Side-chain changes in a minibinder against a TrkA family protein

The starting design was a 72-residue minibinder that laid two helices against a mostly helical surface of its target, a TrkA family potassium uptake protein from Chloroflexota. All structures and effects on binding described here were computed, not measured.

Target sequence, possibly one domain of the protein: MNARFPGAGLGPARVVIVGCGRTGADLAVALSESGFLALILDIEMSAFDILPSGLIEDGDIQPILGDGTLESDLRRAFAQDASVFIAVSGNDAANALSAQIAHHLLHIPKVICRLNDLVMKEMYEGLELTTVSPTGLVRDLIIDATNG

Starting binder: NEVSEETKKLMENLYESQLKLLKKKLKEAGDDEEKRKKLKKKYLKTFEELAPVFAKEVSQKYKPLFEEIVNQ

On binder helix 1, T7, L10, M11 and L14 covered the target helix that carries L97, Q100, I101, H104 and L105, while binder S17, Q18, L21 and K25 lay around target E122, M123 and L127. Helix 2 ran from target V119 and M120 toward A93 and A94. Each step made one change to the best binder so far, called the template.

The first step, E2K, was predicted to be neutral. Neither glutamate nor lysine kept a lasting contact with the target from this loop position, which probably explains why reversing the charge mattered little. The starting design remained the template.

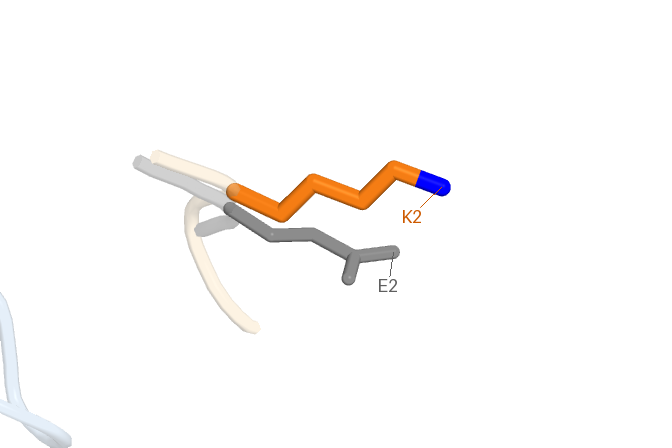
E2K, with no target residue near enough to draw; in the close-ups the old side chain is gray, the new one orange and target residues blue. Each close-up shows one of several predicted models, with close polar atoms joined by dashes; the text follows the consensus of the predictions, so the two can differ.

T46A, in helix 2, scored about level with the template and was not kept. Threonine had rested against target M120 and M123, and alanine reached only M123. Helix 1 meanwhile gained contacts with target A96 and Y124, which may have offset the loss.

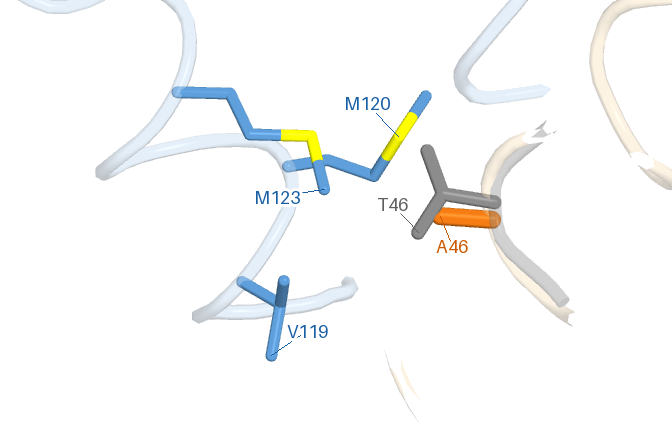
T46A beside target V119, M120 and M123.

K25E, in helix 1, was predicted to impair binding. The lysine had formed a salt bridge with target E122, and glutamate put a negative charge beside that same carboxylate. Exchanging attraction for repulsion is the likely cost.

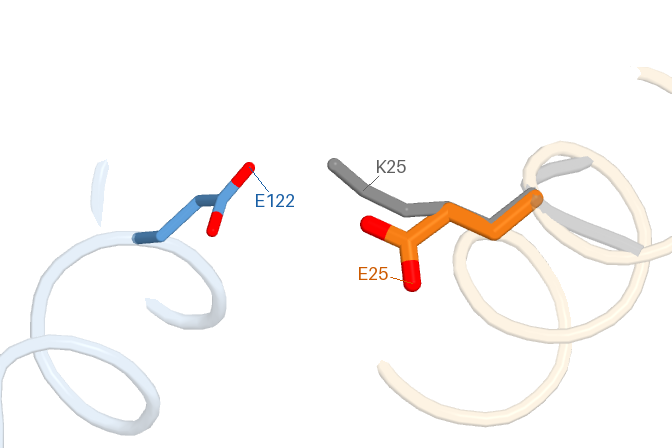
K25E with target E122.

L10M scored far below the template. This helix 1 leucine had nestled among target Q100, I101, H104 and L105, whereas the methionine variant could not be placed reliably on the target. Both residues are hydrophobic, so the site may depend on the compact, branched shape of leucine.

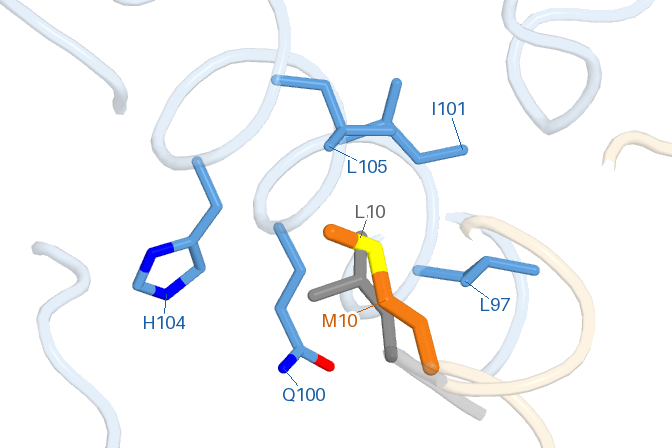
L10M among target L97, Q100, I101, H104 and L105.

One turn along the helix, L14E was predicted to be neutral, and the template stayed as it was. Leucine had touched target L97, Q100 and Y124. Glutamate still lay against Y124 and formed hydrogen bonds to it and to Q100, although binder S17 lost its hydrogen bond to the backbone of target M123. The polar partners seem to have compensated for the lost contacts.

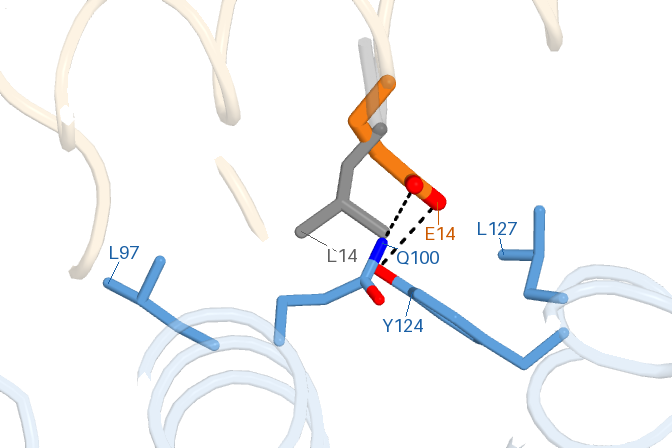
L14E with target L97, Q100, Y124 and L127.

The prediction for Q18W, also in helix 1, was deleterious. Tryptophan leaned on target M123 as glutamine had, but the hydrogen bond from binder S17 to that residue's backbone disappeared. The bulky ring may have disturbed the neighboring fit without finding a new partner.

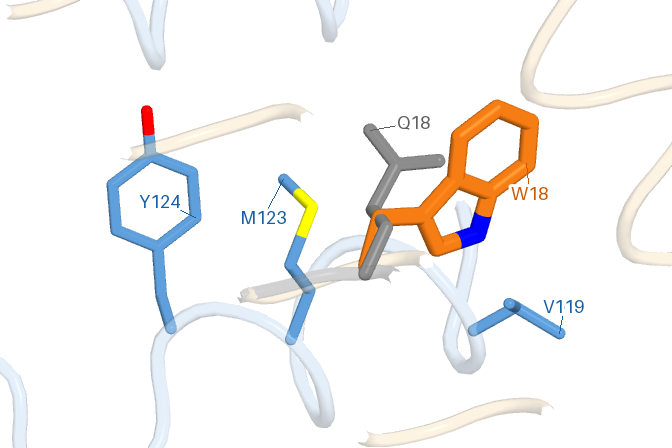
Q18W near target V119, M123 and Y124.

L10Y was predicted to impair binding severely. In place of the leucine's fit against target Q100, I101, H104 and L105, there was no trustworthy arrangement of the complex to inspect. As with methionine, a mismatch of shape is a reasonable inference, here involving a large, flat ring.

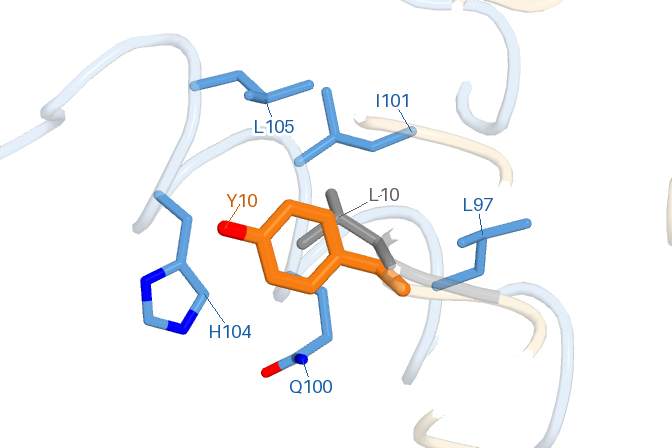
L10Y among target L97, Q100, I101, H104 and L105.

In helix 2, L50R scored below the template. Leucine had contacted target A93 and M120. Arginine retained A93 and made a hydrogen bond to target Y124, but gave up M120, and binder T46 came away from target M123. The new bond apparently did not repay the lost packing and the cost of bringing a charge into a largely nonpolar patch.

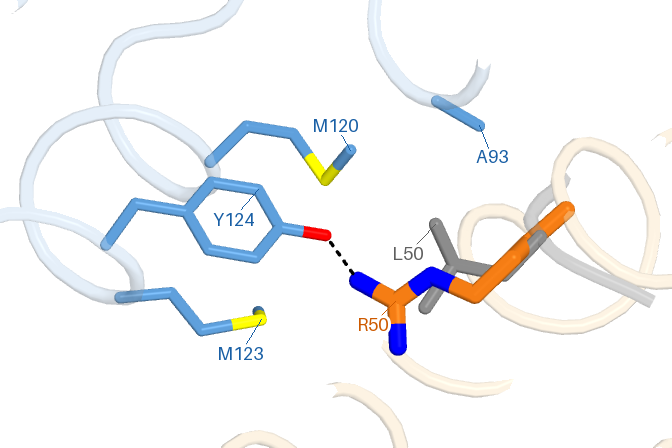
L50R with target A93, M120, M123 and Y124.

F54K, in the loop after helix 2, was predicted to be deleterious. Phenylalanine had covered target L97, while lysine lay against target L70 and formed a salt bridge with target D67. Among other shifts, binder L14 parted from target Q100, and binder S17 lost its hydrogen bond to the target backbone. An ion pair was probably a poor exchange for the aromatic contact and the original seating of helix 1.

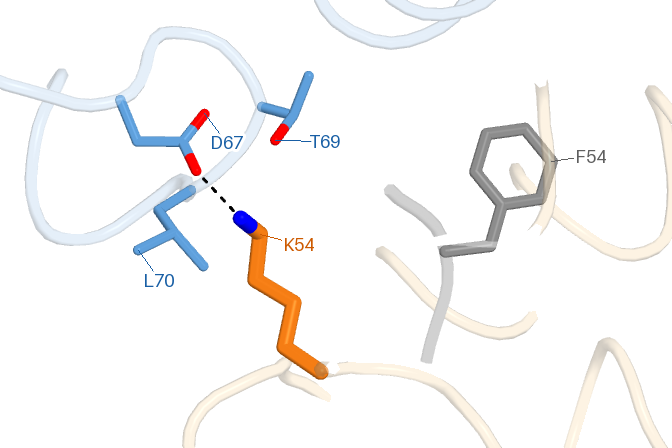
F54K with target D67, T69 and L70, the old binder laid onto the new pose.

M11V, in helix 1, scored below the template. Methionine had reached target L97, which the shorter valine only grazed. Binder L14 also lost L97, binder S17 its hydrogen bond, and binder T46 its contact with target M120, suggesting that the long side chain helped to seat both helices.

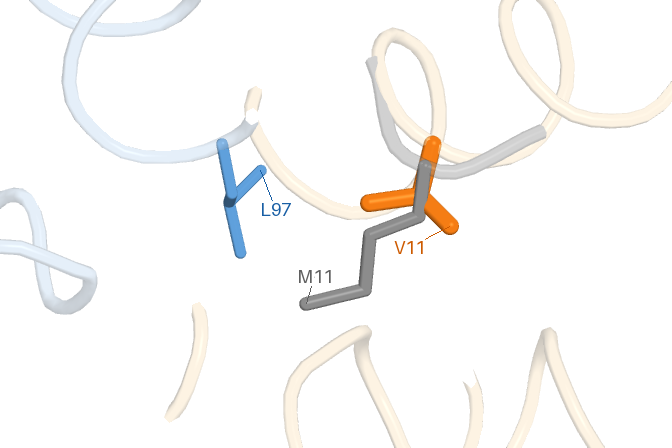
M11V with target L97.

Y43H, in helix 2, was predicted to improve binding and became the template. Tyrosine had rested on target M123, and the smaller histidine lay against target V119. Binder T46 left M123 and gained a hydrogen bond to target D117, while binder L14 exchanged target L97 for M123. The benefit may have come from this resettling as much as from the histidine's own contact.

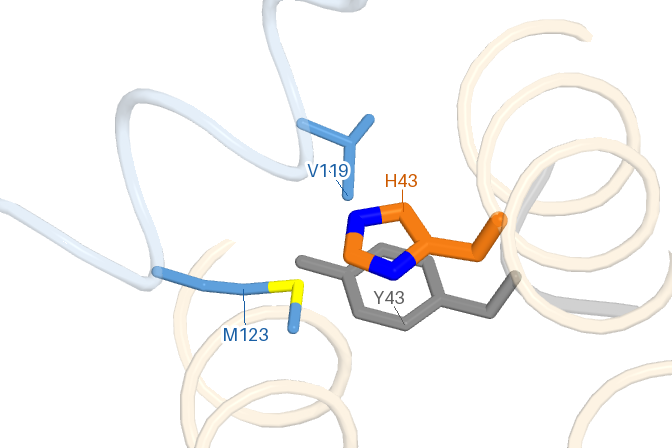
Y43H beside target V119 and M123.

L14G scored above the new template and was carried forward along with H43. Leucine had by now been touching target Q100 and M123, whereas glycine merely brushed target M123, Y124 and L127. Binder E49 also came near the like charge of target D92. These contacts do not explain the gain, and glycine usually destabilizes a helix, though removing the side chain might have allowed a closer approach.

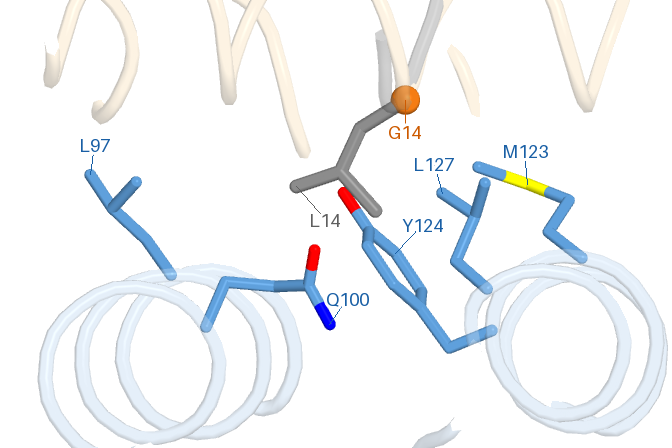
L14G with target L97, Q100, M123, Y124 and L127.

T46V was predicted to be neutral and was not adopted. Threonine had touched target D117, V119 and M120, with a hydrogen bond to D117. Valine, lacking the hydroxyl, lay against target V119 and M123. Binder K45 picked up a salt bridge with D117, perhaps making up for the missing bond.

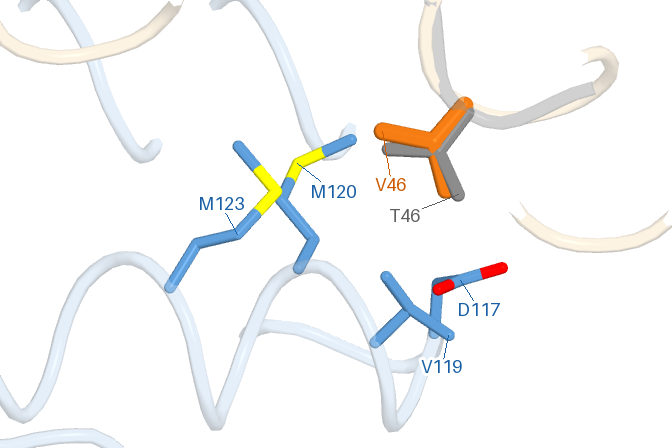
T46V with target D117, V119, M120 and M123.

In helix 1, T7S scored about the same as the template, which kept its threonine. That residue sat against target I101, while serine made only glancing contact with target E71, I101 and L105. The extra methyl group appears to have contributed little.

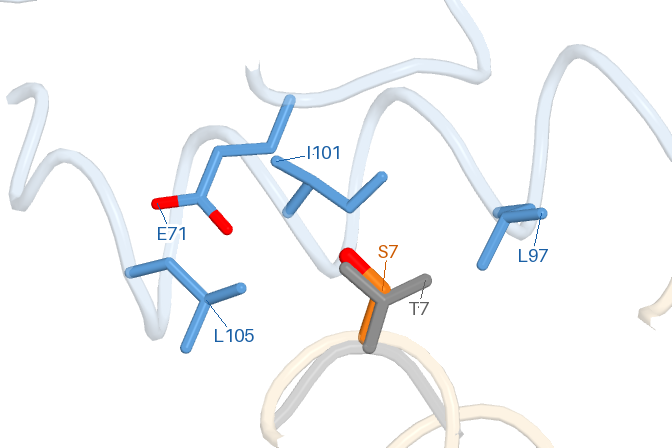
T7S near target E71, L97, I101 and L105.

M11E was predicted to be strongly deleterious. Methionine had supplied a nonpolar partner for target L97, and with glutamate no dependable binding arrangement emerged. Burying a carboxylate against leucine would be costly, and together with M11V this suggests a need for both reach and hydrophobicity.

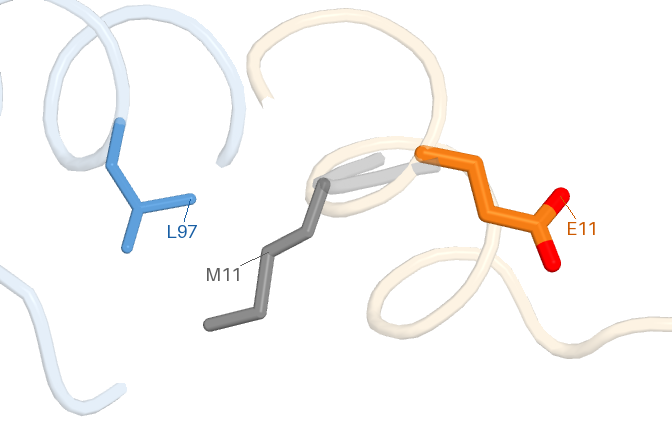
M11E with target L97, the variant laid onto the earlier design's pose.

Q18L was neutral in the prediction and left the template unchanged. Leucine lay against target M123 just as glutamine had, and binder T46 lost its packing against target D117 at no evident cost. Given the result with tryptophan, size seems to matter more than polarity at position 18.

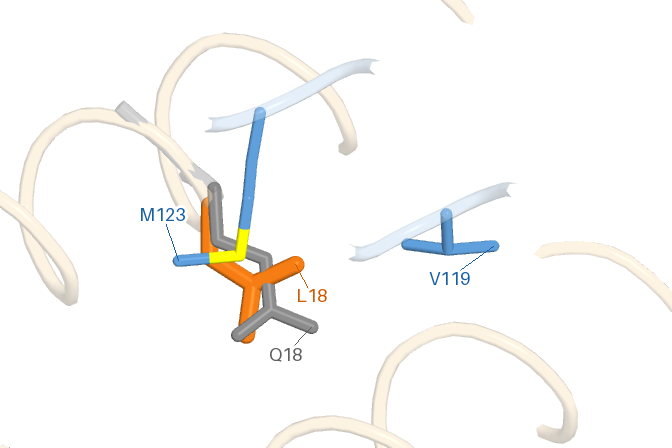
Q18L beside target V119 and M123.

The best design overall carried Y43H/L14G. It scored far above the starting design, and its interface was predicted with confidence.

Final binder: NEVSEETKKLMENGYESQLKLLKKKLKEAGDDEEKRKKLKKKHLKTFEELAPVFAKEVSQKYKPLFEEIVNQ

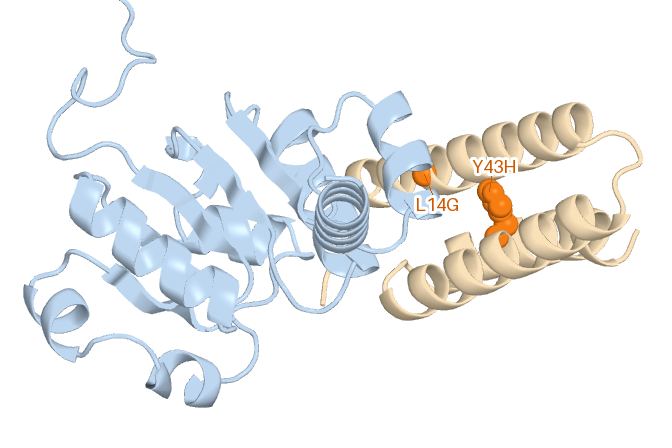
The whole final complex, with the target pale blue, the binder pale orange and the side chains that differ from the start as orange spheres.

Against this target, the predictions favor well-fitted hydrophobic side chains at the heart of the interface. Binder position 10 calls for leucine against target Q100, I101, H104 and L105. Target L97 is best served by a long nonpolar residue at binder position 11 and an aromatic one at 54, and target A93 and M120 by leucine at binder position 50. At the edge, a positive charge at binder position 25 suits target E122. The best design also kept hydrogen bonds from binder S4 to target E71 and from binder S17 to the backbone of target M123, although neither serine was itself changed.

The predictions further favor histidine over tyrosine at binder position 43 and, with that histidine present, glycine over leucine at 14. Binder positions 2, 7 and 46 tolerated the changes tried, and 18 accepted a medium-sized side chain, polar or not. The things to avoid are methionine or tyrosine at 10, a short or acidic residue at 11, a bulky ring at 18, a negative charge at 25, and a positive charge in place of the hydrophobic residue at 50 or 54, even when it offers a new hydrogen bond or salt bridge.